Designing an antibody Fv against a DUF3795 protein

An aspartate in a surface loop, flanked by an arginine and a histidine, marked the centre of the site. The target was a DUF3795 domain-containing protein from Bacillota. All structures here were modelled and all effects on binding estimated from them, with no experimental test.

Target sequence: MEKIIAACGNDCMACPRYVAHPCEKTDEQLRHTAELWMKIGYRDHIVTNEEISCRGCKPENWCRYQVVKCCQDRGITTCADCQEYPCDNMKECFQVTKSFEPKCREVCTEEEYLQLKRAFFEKEENLGRLLR

Starting Fv: VH: DVQLQESGPSLVKPSQTLSLTCSVTGDSNIEDHWSWIRKFPGNRLEYMGYVNDEGITFYNPSLKSRISITRDTSKNQYYLDLNSVTTEDTATYYCANIGEGYWGQGTLVTVSA VL: DIVLTQSPATLSVTPGNSVSLSCRASQSIDEYLHWYQQKSHESPRLLIKAASILMSGIPSRFSGSGSGTDFTLSINSVETEDFGMYFCQQVKNLPLTFGGGTKLEIK

In silico complex, binder last:
Amino acid sequence: MEKIIAACGNDCMACPRYVAHPCEKTDEQLRHTAELWMKIGYRDHIVTNEEISCRGCKPENWCRYQVVKCCQDRGITTCADCQEYPCDNMKECFQVTKSFEPKCREVCTEEEYLQLKRAFFEKEENLGRLLR
Amino acid sequence: DVQLQESGPSLVKPSQTLSLTCSVTGDSNIEDHWSWIRKFPGNRLEYMGYVNDEGITFYNPSLKSRISITRDTSKNQYYLDLNSVTTEDTATYYCANIGEGYWGQGTLVTVSA
Amino acid sequence: DIVLTQSPATLSVTPGNSVSLSCRASQSIDEYLHWYQQKSHESPRLLIKAASILMSGIPSRFSGSGSGTDFTLSINSVETEDFGMYFCQQVKNLPLTFGGGTKLEIK
Repeated sequence: MEKIIAACGNDCMACPRYVAHPCEKTDEQLRHTAELWMKIGYRDHIVTNEEISCRGCKPENWCRYQVVKCCQDRGITTCADCQEYPCDNMKECFQVTKSFEPKCREVCTEEEYLQLKRAFFEKEENLGRLLR
Repeated sequence: DVQLQESGPSLVKPSQTLSLTCSVTGDSNIEDHWSWIRKFPGNRLEYMGYVNDEGITFYNPSLKSRISITRDTSKNQYYLDLNSVTTEDTATYYCANIGEGYWGQGTLVTVSA
Repeated sequence: DIVLTQSPATLSVTPGNSVSLSCRASQSIDEYLHWYQQKSHESPRLLIKAASILMSGIPSRFSGSGSGTDFTLSINSVETEDFGMYFCQQVKNLPLTFGGGTKLEIK
């Protein structure tokens, strides 16, 4: 059960948007992800396969919490490596994620929900494992 | 819990640029997708375009190159610029996250000499 | 552009009766249609997402059905606060488009 933990604790291995090796996706899989993103409210419409595809977070990407940029500026890989962890910014990130999870349950199949849970709703648990 | 508020001028002269700001407060999804929509007199709604959390934009071809939608991630603000306005651009302008059902109150912009 | 045609343009109803509002798309949009309510001097309120998903906080007397090109918003036992404009919106293809609206008014 291999994981690809992002700076914020997301698991890119489970993320339906992540297309970098070894998570290559078919056009049909990306189409399904675009439909799912509209259904859960992450997008206003069915976006293109190019727009839904993700190759990982970069410092120049917009992110409300600016986690990748913060980690880069501090010379660390994830927030688990930060002396201030869990900072107020990360506590807010965890809380917002927790508040969105029920909304996903309302519209997801069981399989979709479990995938999103592994990908997005276990940030704190994933970072906690790295602390050990 | 998300709140949107449009701000900007209520009166703009023809040929000028209409500039509006959308301010977003409260809990927001990390994967945001923010749109501008306008409602003309007579209840016709027009989708103008969006910007997303990765800086990707879409502009309705009906607006050609007159439209620009930008963002300032440090302020959680989104901006609409509509160049070379005419009286046909008189409308109520909304910012919205359509997928989650969050709309601003709307701001009426009148284009008049 | 995908054209959405709403009918009727105006629908007069006595509170307590039930109504159905129609939205027809110029091409298939699968289930990717939203329904909004807009009262005077208010912003649109999302009622139904993706043809049939009732938004949290919307009364259960509202329901949506249809797929492909023909869609219906139903309101069982209309209440006085339900009067206003109703719009459909397709979310399958850019540019997103709205229907022309149905005005629901007291008979």

Numbering is sequential along each chain. Antibody residues carry VH or VL, and all others belong to the target. Initially, VH met the aspartate, Asp44, and reached out to Trp62 and Phe100, while VL covered Glu35, Met38, Lys39 and Ile46. Both chains touched His45. Each step was compared with the current lead, at first the starting Fv.

1. VL Y32I and VL L96I altered CDR-L1 and CDR-L3. VL Tyr32 had hydrogen-bonded to Glu35 and rested against Met38 and Ile46, while VL Leu96 touched His45. The pair was predicted to destabilize the complex severely and was dropped. No reliable binding mode emerged. Isoleucine lacks tyrosine's hydroxyl and broad ring, a plausible cause, though the mutations were not separated.

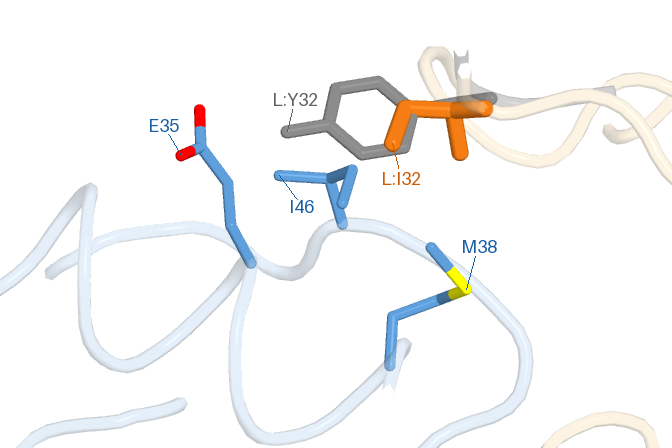
VL Y32I, laid onto the earlier pose near Glu35, Met38 and Ile46, with the old side chain gray, the new one orange and target residues blue. These views use one predicted model apiece and draw its polar contacts as dashes; the discussion ignores those that don't recur across predictions.

2. VH I30Y, E54D and E100N touched all three heavy-chain CDRs. VH Ile30 had leaned on Tyr65, VH Glu54 had paired with Arg17, and VH Glu100 had met Gly41 and paired with Lys103. By the model, the variant was more likely to bind, and it became the current lead. VH Tyr30 hydrogen-bonded to Lys123 and VH Asn100 to the Gly41 backbone, while VH Asp54 only grazed Asn61 and Trp62. The new hydrogen bonds may have outweighed the lost salt bridges, but no single mutation could be credited.

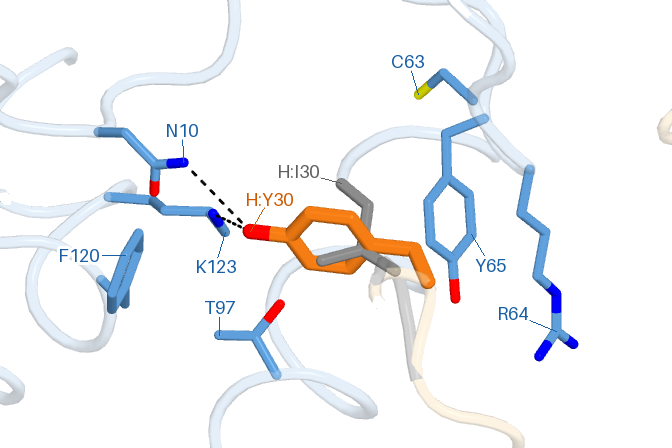
VH I30Y with target residues including Tyr65, Thr97 and Lys123.

3. VH D54W was combined with VL Y32K. VH Asp54 had only brushed Asn61 and Trp62, whereas VL Tyr32 had engaged Glu35, Met38 and Ile46. Binding became far less likely in the model, and the lead stood. The Fv found no dependable pose. Lysine might have paired with Glu35, but this second failure without VL Tyr32 suggested that the ring mattered. The bulky tryptophan could also have been responsible.

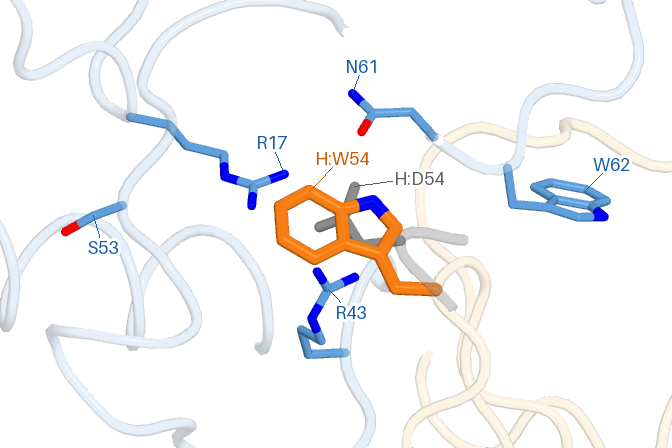
VH D54W near Arg17, Asn61 and Trp62.

4. VL L94N and L96P replaced CDR-L3 leucines that lay against His45. Predicted stability was essentially unchanged, so the lead was kept. VL Pro96 still touched His45, VL Asn94 made no lasting contact, and VH Tyr50 gained contact with Glu51. Neither leucine appeared essential.

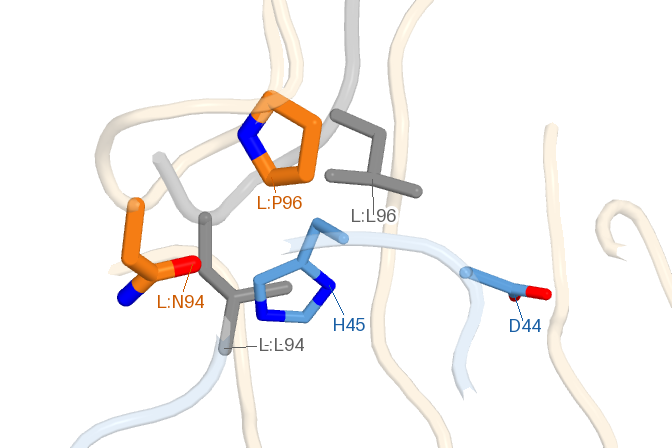
VL L96P and L94N beside Asp44 and His45.

5. VH S35R changed a CDR-H1 serine that had hydrogen-bonded to Asp44. It was predicted to destabilize the complex and was discarded. The arginine did form a salt bridge with Asp44 and a hydrogen bond to His45, but VH His33 lost its packing against Asp44 and VH Thr73 left Trp62. The long side chain probably displaced its neighbours, despite its complementary charge.

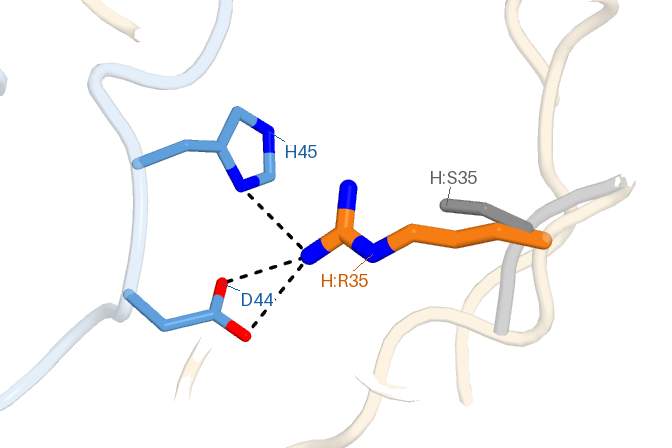
VH S35R beside Asp44 and His45, with the old binder laid onto the new pose.

6. VH N97L and G99Y lay in CDR-H3. VH Asn97 had skimmed Gly41 and Asp44, and the VH Gly99 backbone had hydrogen-bonded to Asp44. The model made this variant less likely to bind, and it was set aside. VH Leu97 found no steady partner. VH Tyr99 kept the backbone bond, added one to Gly41 and pressed against Arg43 and Asp44. However, the pose shifted, and VH His33 lost its packing on those last two residues, perhaps displaced by the new ring.

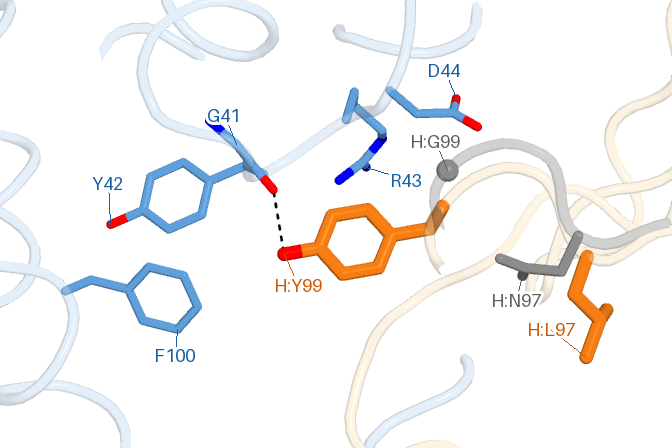
VH G99Y and N97L near Gly41, Arg43 and Asp44, with the old binder laid onto the new pose.

7. VH H33K, D53I and N97K came next. VH His33 had lain against Arg43 and Asp44 and hydrogen-bonded to Glu51. VH Asp53 had only slight contact with Trp62, as had VH Asn97 with Gly41 and Asp44. A large predicted destabilization left the lead in place. No trustworthy pose remained to explain it, though losing the central histidine and adding positive charges near Arg43 were both suspects.

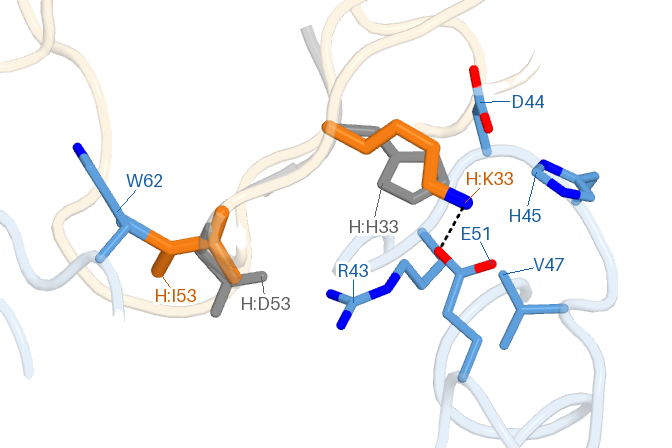
VH H33K and D53I with Arg43, Asp44, Glu51 and Trp62.

8. VH S28I in CDR-H1 accompanied VL K92L in CDR-L3. The serine had been at the fringe of Arg64 and Phe100, and the lysine at the fringe of Ile46. Together the mutations were predicted to stabilize the complex, giving a new lead. VH Ile28 settled against Arg64 and VL Leu92 against Ile46. VH Asp53 also gained a salt bridge to Arg64, and VL Ala50 reached Lys39. Better nonpolar packing at the edges was a likely reason.

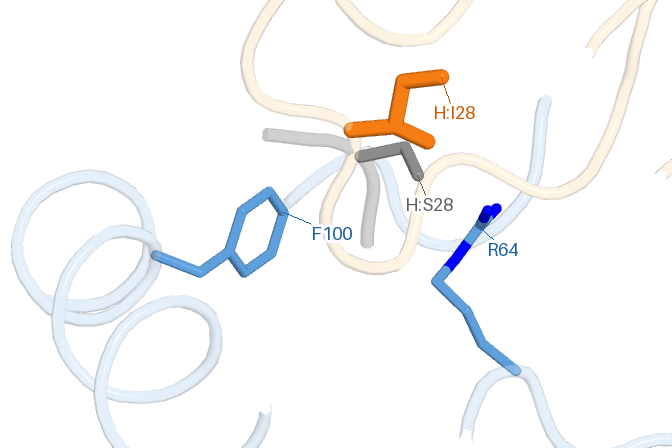
VH S28I near Arg64 and Phe100.

9. VH D53N neutralized a CDR-H2 aspartate that had touched Trp62 and paired with Arg64. The resulting Fv was more likely to bind, by the model, and took over as lead. VH Asn53 stayed against Trp62 without the salt bridge. VH Ile28 traded its packing on Arg64 for a backbone hydrogen bond, and VH His33 gained His45. An amide may be cheaper to bury beside tryptophan than a carboxylate.

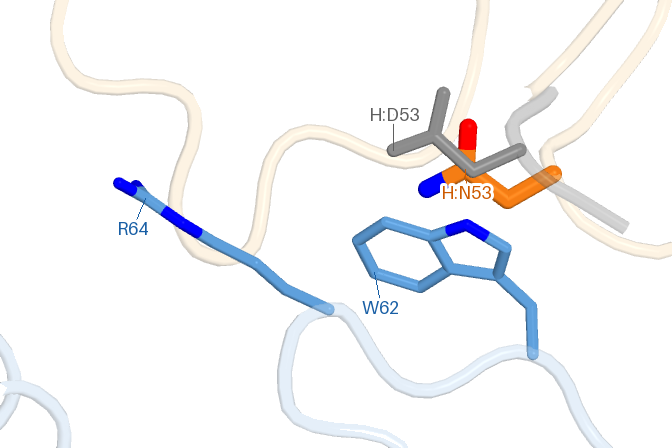
VH D53N with Trp62 and Arg64.

10. VH Y30F and H33Y were joined by VL E31L. In the current lead, VH Tyr30 lay against Tyr42 and Phe100 and hydrogen-bonded to Thr97. VH His33 covered Arg43 through His45, bonding to the Asp44 backbone, and VL Glu31 sat near the like-charged Glu35. The set was predicted to destabilize the complex and was not retained. VH Phe30 kept only Tyr42, VH Tyr33 bonded to Glu51 instead of Asp44, and VL Leu31 had no stable contact. These losses probably outweighed any relief of repulsion, especially as VL Asp30 now approached Glu35.

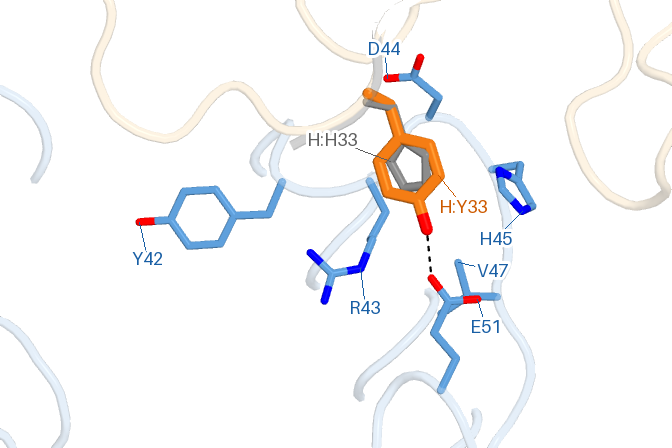
VH H33Y with Arg43, Asp44, His45 and Glu51.

11. VH Y30D and N100F removed the tyrosine touching Tyr42, Thr97 and Phe100, and the asparagine hydrogen-bonded to Gly41 and Lys103. Modelled binding became less likely, so the lead stayed. VH Asp30 turned to Trp62 and the Arg64 backbone. VH Phe100 nestled among Ile40, Gly41, Tyr42, Phe100 and Lys103, but VH Asp32 lost its salt bridge to Arg43. The added nonpolar contact apparently could not repay the loss of the tyrosine ring and these polar bonds.

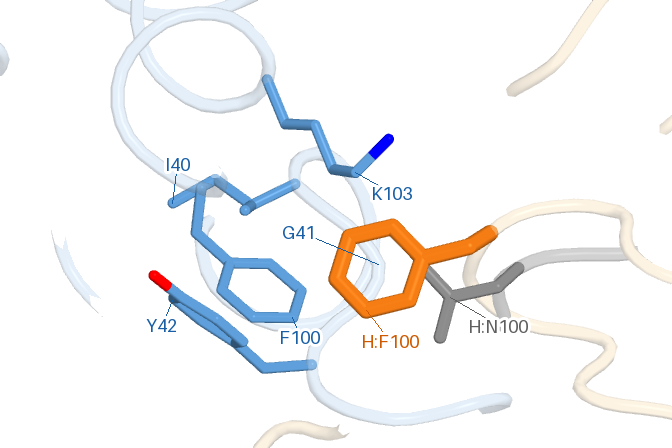
VH N100F among Ile40, Gly41, Tyr42, Phe100 and Lys103.

12. VH N53V, N97Y and I98N spanned CDR-H2 and CDR-H3. VH Asn53 had rested on Trp62, VH Asn97 had grazed Asp44, and VH Ile98 had held Asp44 through packing and a backbone hydrogen bond. The prediction was a less stable complex, and the variant was dropped. VH Val53 kept Trp62 and added a backbone bond, VH Tyr97 had no consistent partner, and VH Asn98 moved to Gly41 and Tyr42. A looser hold on Asp44 was one likely cost.

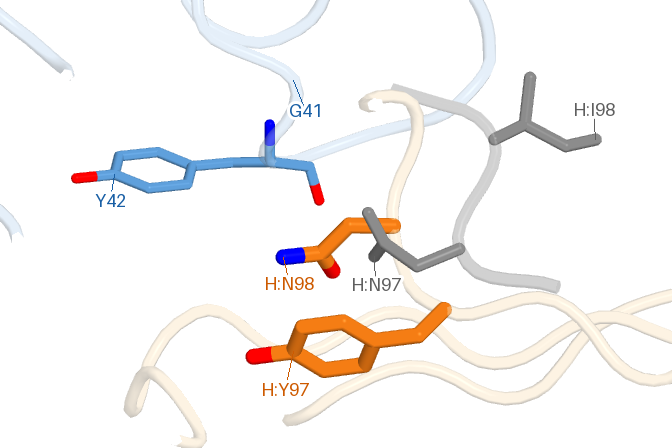
VH I98N and N97Y near Gly41 and Tyr42, with the old binder laid onto the new pose.

13. VH I28S restored the original serine, alongside VL N93D. VH Ile28 had bonded to Arg64 through its backbone, and VL Asn93 had no regular contact. The model found binding about equally likely, and the lead was unchanged. VH Ser28 made only glancing contacts and VL Asp93 no steady ones, but VH Asp27 took up Arg64 with a salt bridge and a backbone bond. This compensation may have made the isoleucine dispensable.

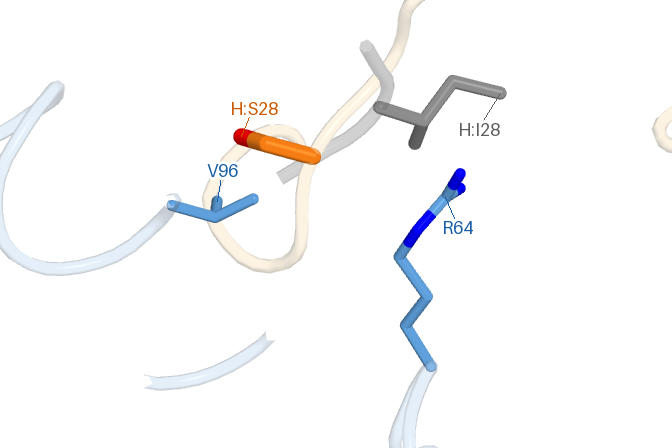
VH I28S near Arg64 and Val96.

14. VH G99N added a side chain to the CDR-H3 glycine whose backbone bonded to Asp44. This mutation alone was predicted to destabilize the complex greatly and was rejected. VH Asn99 kept that bond and added others to the Met38 and Arg43 backbones, yet VH His33 lost His45, and VL Lys49 and VL Ile53 lost their packing against Lys39. As with tyrosine in step 6, a side chain here seemed to fit only by disturbing other contacts.

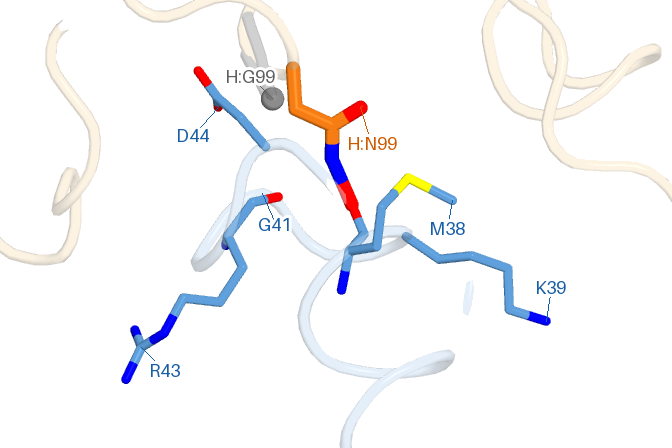
VH G99N with Met38, Lys39, Arg43 and Asp44.

15. VH S35Y and N53L replaced a serine lightly touching Asp44 and the asparagine against Trp62. By the model, the variant was much less likely to bind, and it was not kept. VH Tyr35 met Asp44 and hydrogen-bonded to His45, while VH Leu53 held Trp62 and added a backbone bond. VH His33 again lost its packing on Asp44, and the bonds from VH Ile28 to Arg64 and VH Asp54 to Trp62 disappeared. The echo of step 5 suggested crowding at VH position 35, though the leucine may have contributed.

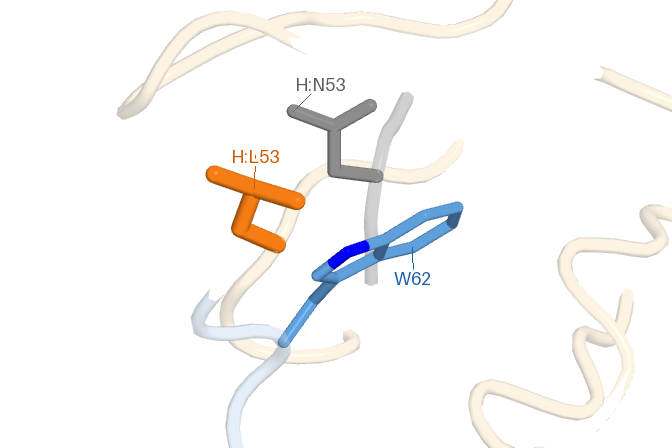
VH N53L beside Trp62.

The best design was the lead from step 9, carrying VH S28I, I30Y, D53N, E54D and E100N with VL K92L. It had a confidently modelled interface and was predicted to be far more likely to bind than the starting Fv.

Final Fv: VH: DVQLQESGPSLVKPSQTLSLTCSVTGDINYEDHWSWIRKFPGNRLEYMGYVNNDGITFYNPSLKSRISITRDTSKNQYYLDLNSVTTEDTATYYCANIGNGYWGQGTLVTVSA VL: DIVLTQSPATLSVTPGNSVSLSCRASQSIDEYLHWYQQKSHESPRLLIKAASILMSGIPSRFSGSGSGTDFTLSINSVETEDFGMYFCQQVLNLPLTFGGGTKLEIK

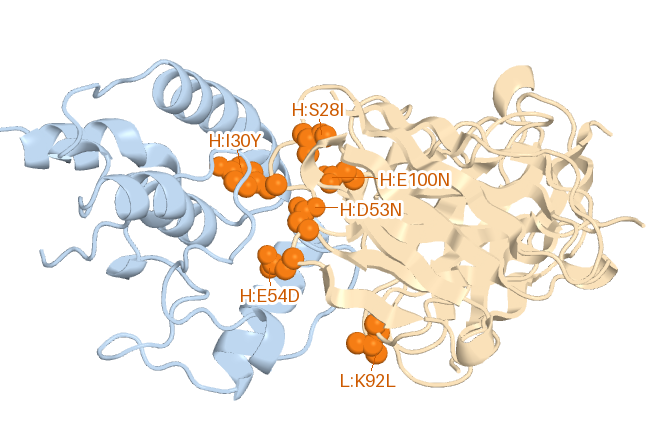
The final complex, with the target pale blue, the binder pale orange and side chains that differ from the start as orange spheres.

The predictions favored a close fit around the Gly41 to Ile46 loop. VH His33, VH Ile98 and the VH Gly99 backbone held Asp44, with a small serine at VH 35 nearby. VH Asp32 paired with Arg43, and VH Asn100 offered hydrogen bonds to Gly41 and Lys103. On one flank, the model preferred tyrosine at VH 30 for Tyr42, Thr97 and Phe100, and a neutral amide at VH 53 beside Trp62. On the other, it favored VL Tyr32 across Glu35, Met38 and Ile46, with nonpolar VL Val91 and VL Leu92 alongside. VH 28 and VL 93, 94 and 96 appeared more tolerant.

The clearest changes to avoid were bulk at VH 35 and a side chain at VH 99, where new contacts came at the expense of existing ones. Replacing VL Tyr32, VH Tyr30, VH His33 or VH Asn97 also looked risky, although each was replaced only in combination with other mutations.